# Changing a nanobody's contacts with an Eikenella KTSC protein

The target is a KTSC domain-containing protein from Eikenella.

Target sequence: MHHQFVSSSNLLSVGYEYPVLEVRFKHGGCYQYHGVPEGVYHELLNAPSKGRYLHYQIKPFYPCYKVF

Starting nanobody, numbered sequentially along the chain: QVQLQESGGGLVQAGGSLRLSCTTSGFTSNKVIISWFRQAPGEEREFVGAINWGSGRTYYADSVKGRFTISRDNAKNTFYLQMNSLKTEDTAVYYCAALRDFDYLAQYPENLDYWGQGTQVTVSS

Folding the sequences together gives this model.
């Protein structure tokens, strides 16, 4: 899955292949969120705080699986 | 003390519309998800949709997407479920519920912290 680096205090990079969002954290760990619409991915990329967007808008609605 | 109370249930003909209300009290913060569930006799509770109180963002189950709309009253602690194009399959007791811990999925009933008593919706053909 292709990733892009992002400006964030907690996130290192994000990748997306419909309907899977993959997030790599600066402190380690890589997680996949499933069932994520493309529009939500674009909103994450444009969010002023990507970590807060992930926490409040993604985590409670999309199941998460640790990749590593 | 946190409380949720549903209202607005009743009998409606198929193809019709009904608006349910969820009145909340006792919350000290808008870092809350308000979820709607429904339960038909002999079935498990089914997720209908949810709204993030703080952001106003909404999420819907595929079975109701395009027919149901969740909204909130910005001046009040009341949330609405607008149900359009109702079908007999929508007949159920409808519950509103609240989730405070965003580490848990709002679509699973076991994760919700507070529940209303439910309101009956009956859709006749």
């Amino acid at each position: 899955m292709h990733h892009q680096f992002v400006s964030s205090s907690n996130l290192l990079s994000v990748g997306y292949e419909y309907p899977v969002l993959e997030v790599r954290f600066k402190h380690g760990g890589c997680y996949q969120y499933h069932g994520v619409p493309e529009g939500v991915y674009h909103e994450l990329l444009n969010a002023p705080s990507k970590g807060r967007y992930l926490h409040y808008q993604i985590k409670p609605f999309y199941p998460c699986y640790k990749v590593f | 003390q946190v409380q949720l109370q549903e209202s607005g249930g009743g009998l409606v003909q198929a193809g019709g519309s009904l608006r349910l209300s969820c009145t909340t009290s006792g919350f000290t913060s808008n870092k809350v998800i308000i979820s709607w569930f429904r339960q038909a006799p002999g079935e498990e509770r089914e997720f209908v949709g949810a709204i993030n109180w703080g952001s106003g963002r909404t999420y819907y189950a595929d079975s109701v997407k395009g027919r149901f709309t969740i909204s909130r009253d910005n001046a009040k602690n009341t949330f609405y479920l607008q149900m359009n194009s109702l079908k007999t399959e929508d007949t159920a007791v409808y519950y509103c519920a609240a989730l405070r811990d965003f580490d848990y999925l709002a679509q699973y009933p076991e994760n919700l912290d507070y529940w209303g008593q439910g309101t009956q919706v009956t859709v006749s053909s």

All structures and binding effects described here are computed, not measured.

## 1. S55P/L105P

Q: What do the two prolines of S55P/L105P do to the starting nanobody, our first parent?

A: Predicted binding is weaker, so the parent stays. Binder S55 in CDR2 hydrogen-bonds to target Q57, while binder L105 in CDR3 rests against target P60, F61, Y62 and P63. The mutant cannot be placed reliably on the target. Proline lacks serine's hydroxyl and leucine's reach, and it restricts the backbone, so either change could be responsible.

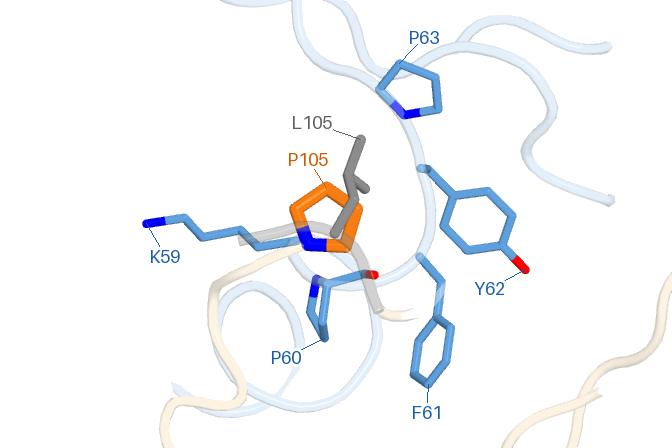
L105P is overlaid on the parent's pose, with the old side chain gray, the new one orange and target K59, P60, F61, Y62 and P63 blue. Throughout, dashed lines are the polar contacts of just the one model drawn; the discussion ignores those that don't recur across predictions.

## 2. K31R/D103I

Q: How does K31R/D103I, which keeps one charge and removes another, fare?

A: It is predicted to be strongly deleterious and is dropped. In the parent, K31 in CDR1 leans on target Y56, and D103 in CDR3 forms a salt bridge with target K59. The new contacts are uncertain, but isoleucine cannot make that bridge. This is a plausible cost, though the bulkier arginine may contribute.

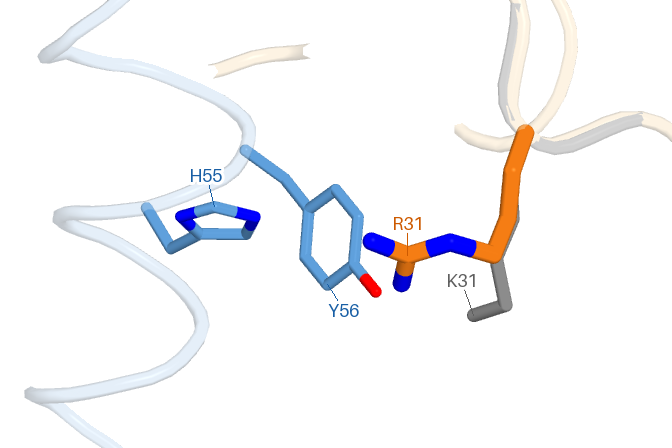
K31R is laid onto the parent's pose beside target H55 and Y56.

## 3. I33V/R57G

Q: What happens when I33V/R57G trims two side chains?

A: Predicted binding is much weaker, and the parent is retained. Binder I33 lies against target P60 and F61, while binder R57 pairs with target E43 and touches target Q57. No dependable model of the complex emerges. Valine offers less nonpolar surface and glycine gives up the charge, so both patches may suffer.

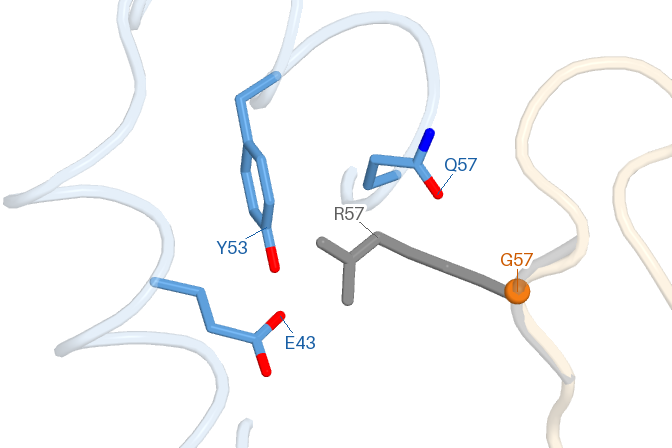
R57G is superimposed on the parent's pose with target E43, Y53 and Q57.

## 4. N52S/Y104F

Q: Does N52S/Y104F make a difference?

A: It is predicted to be roughly neutral and is not carried forward. Binder N52 hydrogen-bonds to the backbone of target Y56, whereas the shorter serine only grazes target Q57. Binder position 104 brushes target P60 with or without its hydroxyl. Binder A50 also loses contact with target F61, and the contacts do not explain why these losses cost so little.

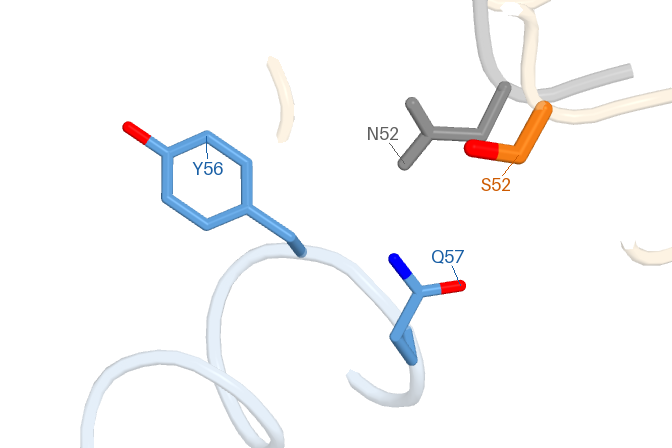
N52S is shown with target Y56 and Q57.

## 5. A50V/F102H

Q: What is the effect of A50V/F102H?

A: The pair is discarded, with far weaker predicted binding. The parent's small A50 sits against target F61, and its F102 ring contacts target H55, Y56 and P60. Valine may crowd the first site, or the more polar histidine may suit the second poorly. Without a trustworthy structure, both remain guesses.

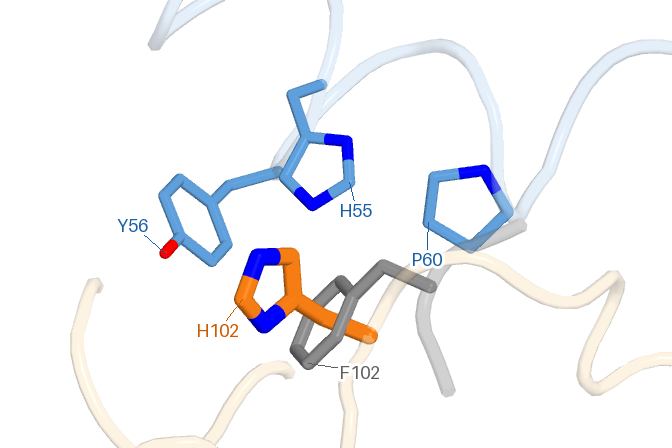
F102H is placed on the parent's pose near target H55, Y56 and P60.

## 6. K31V/R57K

Q: How does the nanobody respond to K31V/R57K?

A: Its predicted binding becomes much weaker, so neither change is kept. Valine has less reach than binder K31 toward target Y56. Lysine preserves the charge that binder R57 presents to target E43, but offers fewer hydrogen-bonding options. The mutant's placement is unresolved, and neither change can be singled out.

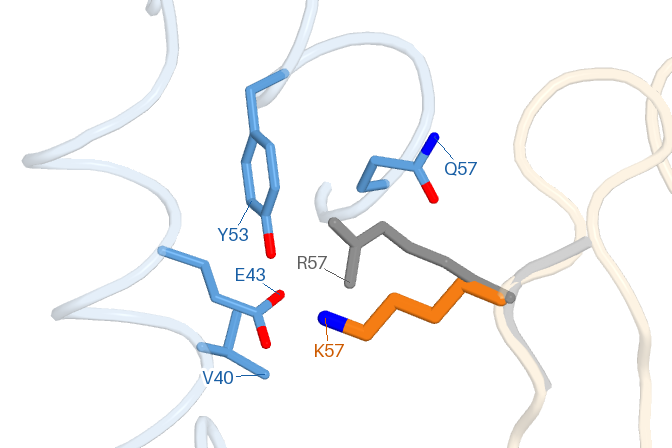
R57K is overlaid on the parent's pose among target V40, E43, Y53 and Q57.

## 7. N52S/Y59W

Q: What if N52S comes with a larger ring, as in N52S/Y59W?

A: This mutant is predicted to be strongly deleterious and is set aside. Binder Y59 hydrogen-bonds to the backbone of target Q57 and nestles against target F61 and Y62. Tryptophan lacks that hydroxyl and may be too bulky, although its position is uncertain. Since N52S is tolerated in mutant 4, Y59W is the likelier cause.

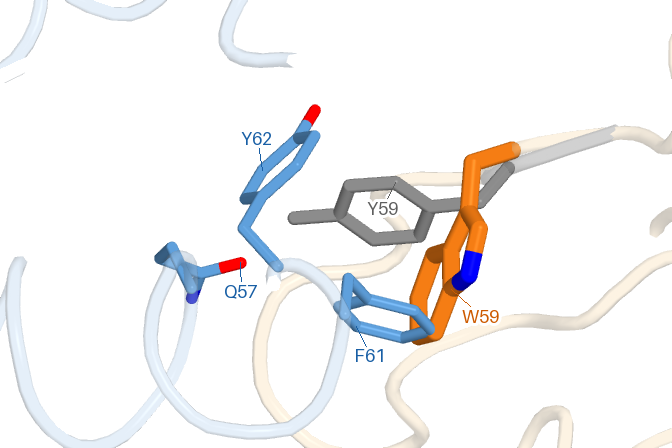
Y59W is laid onto the parent's pose with target Q57, F61 and Y62.

## 8. L105N/Q107R

Q: Where does a more polar CDR3, with L105N/Q107R, lead?

A: To much weaker predicted binding, leaving the parent in place. Binder L105 covers the largely nonpolar target stretch from P60 to P63, while binder Q107 only skims target F61. The new arrangement is unreliable, but asparagine's amide is probably a poor match for those rings. The added arginine could also interfere.

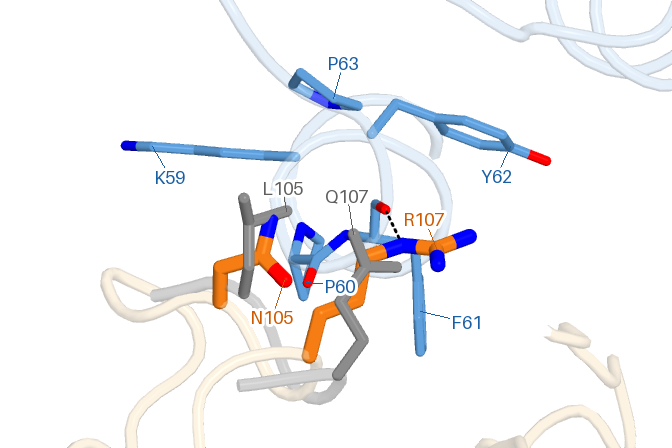
L105N/Q107R is shown with target K59, P60, F61, Y62 and P63.

## 9. N52S/R57G

Q: How do two earlier changes behave together in N52S/R57G?

A: They are predicted to be highly deleterious and are not adopted. The parent's side chains here bond to the backbone of target Y56 and to target E43, while the mutant has no convincing fit. Both mutants containing R57G fare badly, which suggests that the salt bridge matters, though neither tests it alone.

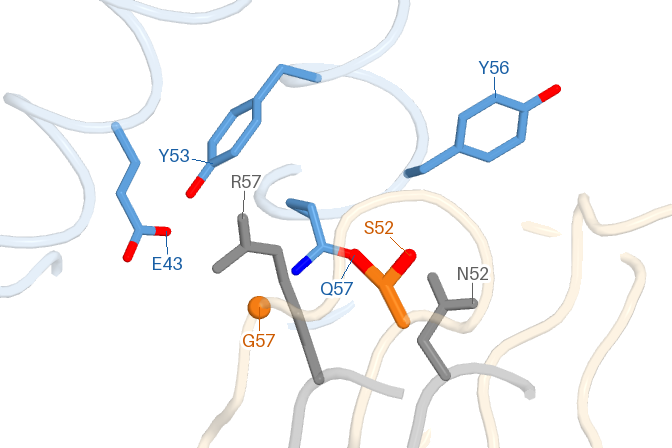
N52S/R57G appears with target E43, Y53, Y56 and Q57.

## 10. Y104K/A106V

Q: What comes of Y104K/A106V in CDR3?

A: Predicted binding is stronger, and this mutant becomes the parent. Binder V106 keeps the backbone-to-backbone hydrogen bond that alanine makes with target P60, and it adds contact with target F61. Binder K104, like the tyrosine it replaces, only brushes target P60. The extra nonpolar packing is the likeliest explanation, but a contribution from the lysine cannot be excluded.

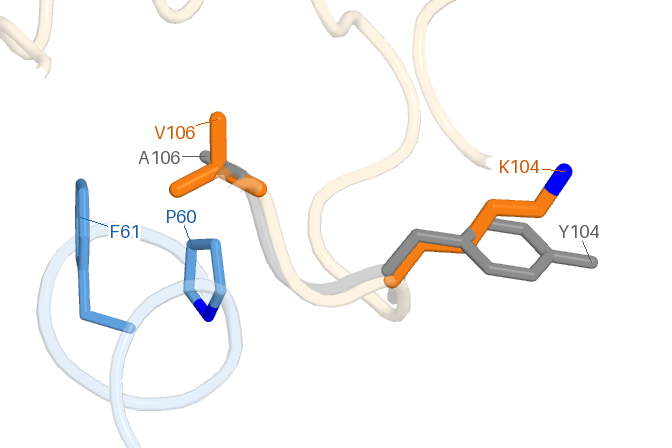
Y104K/A106V is shown beside target P60 and F61.

## 11. F102L/Q107W

Q: How does the new parent take F102L/Q107W?

A: Predicted binding is far weaker, so both changes are dropped. Leucine removes the flat ring that binder F102 sets against target H55, Y56 and P60. Tryptophan adds considerable bulk where binder Q107 lightly touches target P60 and F61. Lost packing or crowding could explain the result, but the modelled complex is too uncertain to say.

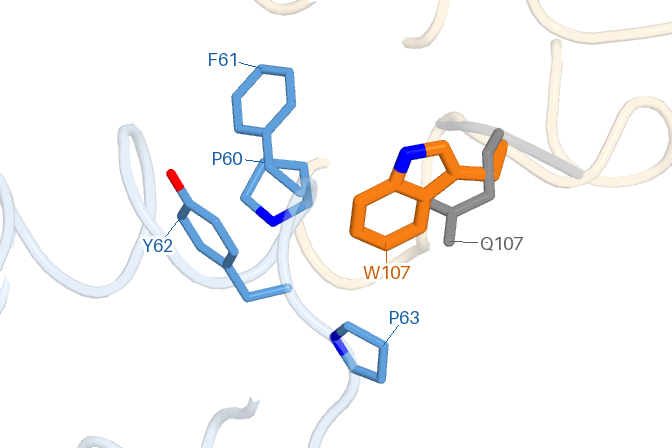
Q107W is superimposed on the parent's pose with target P60, F61, Y62 and P63.

## 12. F102E/L105F

Q: What does F102E/L105F, which removes one ring and adds another, do?

A: The predicted effect is strongly deleterious, and the parent stands. Glutamate puts a charge where binder F102 meets the target's rings, while phenylalanine may not fit binder L105's place along target P60 to P63. Both explanations rest on chemistry, since no reliable binding geometry is found.

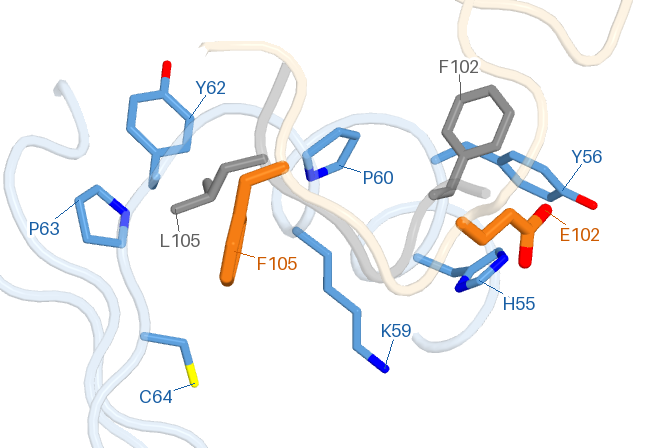
F102E/L105F is overlaid on the parent's pose with target H55, Y56, K59, P60, Y62, P63 and C64.

## 13. I33F/S55N

Q: What happens when I33F/S55N enlarges two side chains?

A: Binding is predicted to be much weaker, and the mutant is discarded. Binder I33 already touches target P60 and F61, so a ring may overfill that space. Asparagine can hydrogen-bond, but perhaps not with the geometry binder S55 offers target Q57. The mutant's own contacts cannot be established.

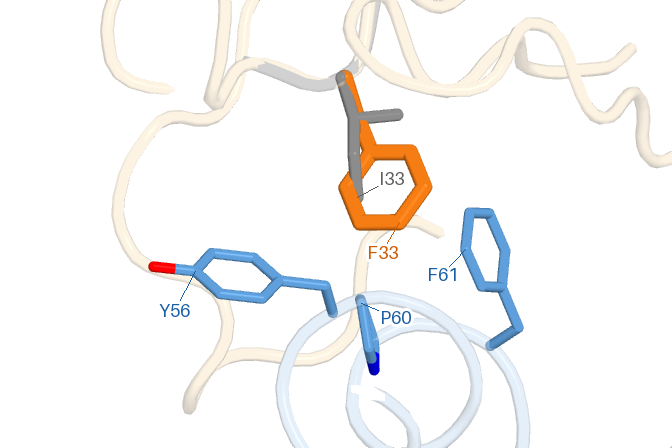
I33F is placed on the parent's pose beside target Y56, P60 and F61.

## 14. R57K/Y59L

Q: How does R57K/Y59L in CDR2 compare with the parent?

A: It is predicted to be beneficial and becomes the new parent. Binder K57 retains the salt bridge with target E43 but loses the hydrogen bond to target Y53 that arginine makes in the outgoing parent. Binder L59 still touches target F61, giving up tyrosine's contact with target Y62 and its bond to the backbone of target Q57.

Elsewhere, binder Q107 gains a hydrogen bond to the backbone of target F61. The interface may settle differently, though the contacts alone do not fully explain the gain. R57K is evidently acceptable here, which hints that mutant 6 suffers from K31V or from its different background.

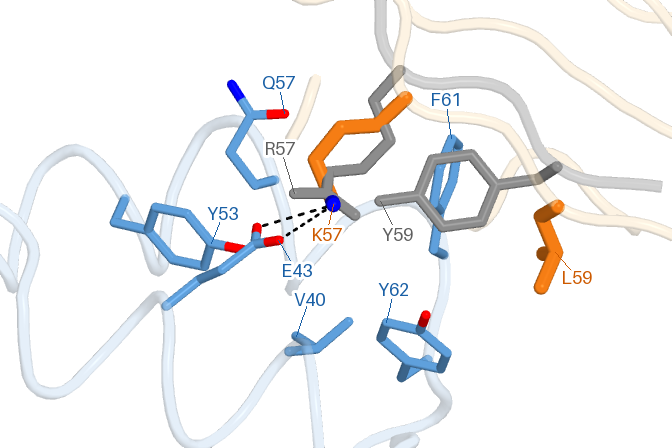
R57K/Y59L is shown with target V40, E43, Y53, Q57, F61 and Y62.

## 15. N52S/V106M

Q: What does N52S/V106M do in this background?

A: It makes predicted binding far weaker and is not kept. The parent's N52 now hydrogen-bonds to target Q57 as well as the backbone of target Y56, so serine may cost more than before. Long, flexible methionine may also fit target F61 less well than compact valine. The mutant's orientation is too doubtful to separate these effects.

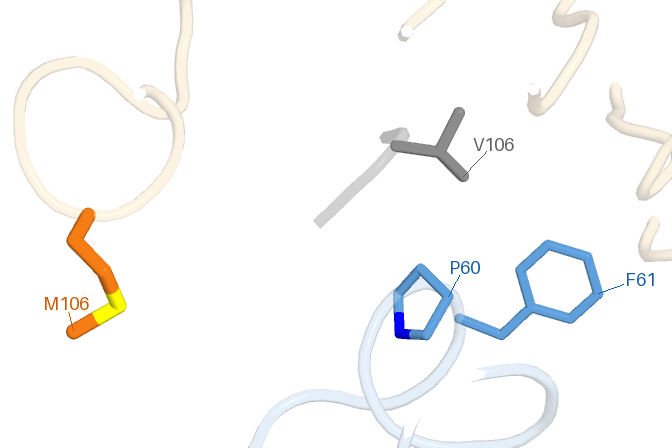
V106M is laid onto the parent's pose near target P60 and F61.

## 16. S55Q/F102I

Q: What is the result of S55Q/F102I?

A: The pair is predicted to be strongly deleterious, so the parent remains. Glutamine may overshoot binder S55's hydrogen bond to target Q57, and branched isoleucine may not reproduce binder F102's fit against target H55, Y56 and P60. Where this mutant sits on the target is unclear.

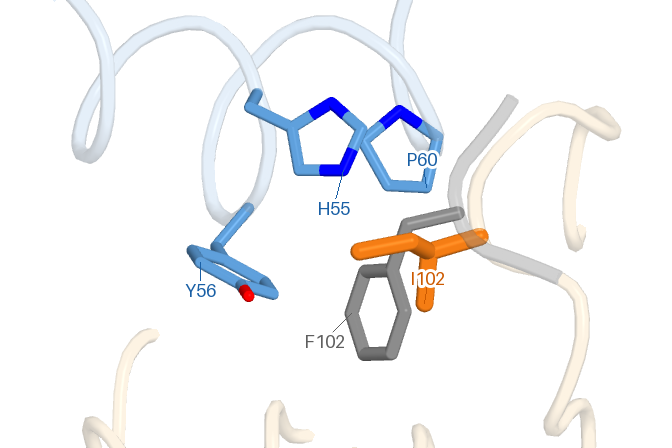
F102I appears with target H55, Y56 and P60.

## The final design

The best design is mutant 14, which carries R57K/Y59L/Y104K/A106V. Its predicted binding is much stronger than the starting nanobody's, and its interface is modelled with moderate confidence.

Final sequence: QVQLQESGGGLVQAGGSLRLSCTTSGFTSNKVIISWFRQAPGEEREFVGAINWGSGKTLYADSVKGRFTISRDNAKNTFYLQMNSLKTEDTAVYYCAALRDFDKLVQYPENLDYWGQGTQVTVSS

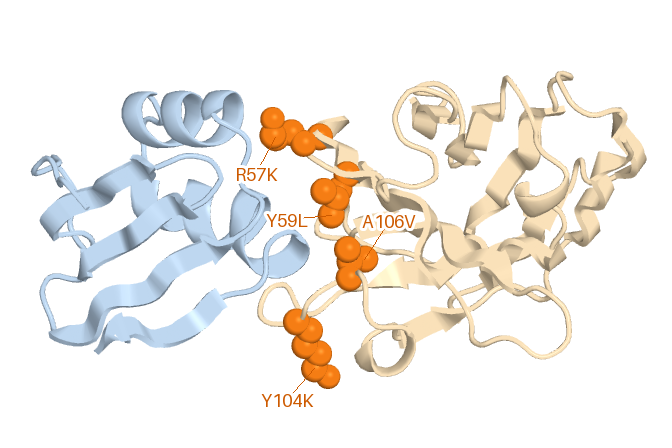
The final complex shows the target in pale blue and the binder in pale orange, with side chains that differ from the start as orange spheres.

## What this target wants

The predictions favor nonpolar cover around target P60 and F61, supplied by binder I33, L59, F102, L105 and V106. Medium-sized aliphatic side chains suit these positions except 102, where every mutant replacing phenylalanine fares much worse.

Around that core, they favor a positive charge at binder 57 for target E43, and an acid at binder 103 for target K59. The binder's short, polar N52 and S55 hydrogen-bond to target Q57, while binder N52, V106 and Q107 bond to the target's backbone at Y56, P60 and F61, respectively. Binder 104 makes little contact and appears permissive. Binder K31 lies against target Y56, and both mutants replacing it fare badly, even though it ends up near the like charge of target R52.

Because changes always come in pairs, these preferences are inferences. The predictions argue against prolines at contact positions, polar or charged replacements in the core, removing either salt bridge, and bulkier side chains beside target P60 and F61.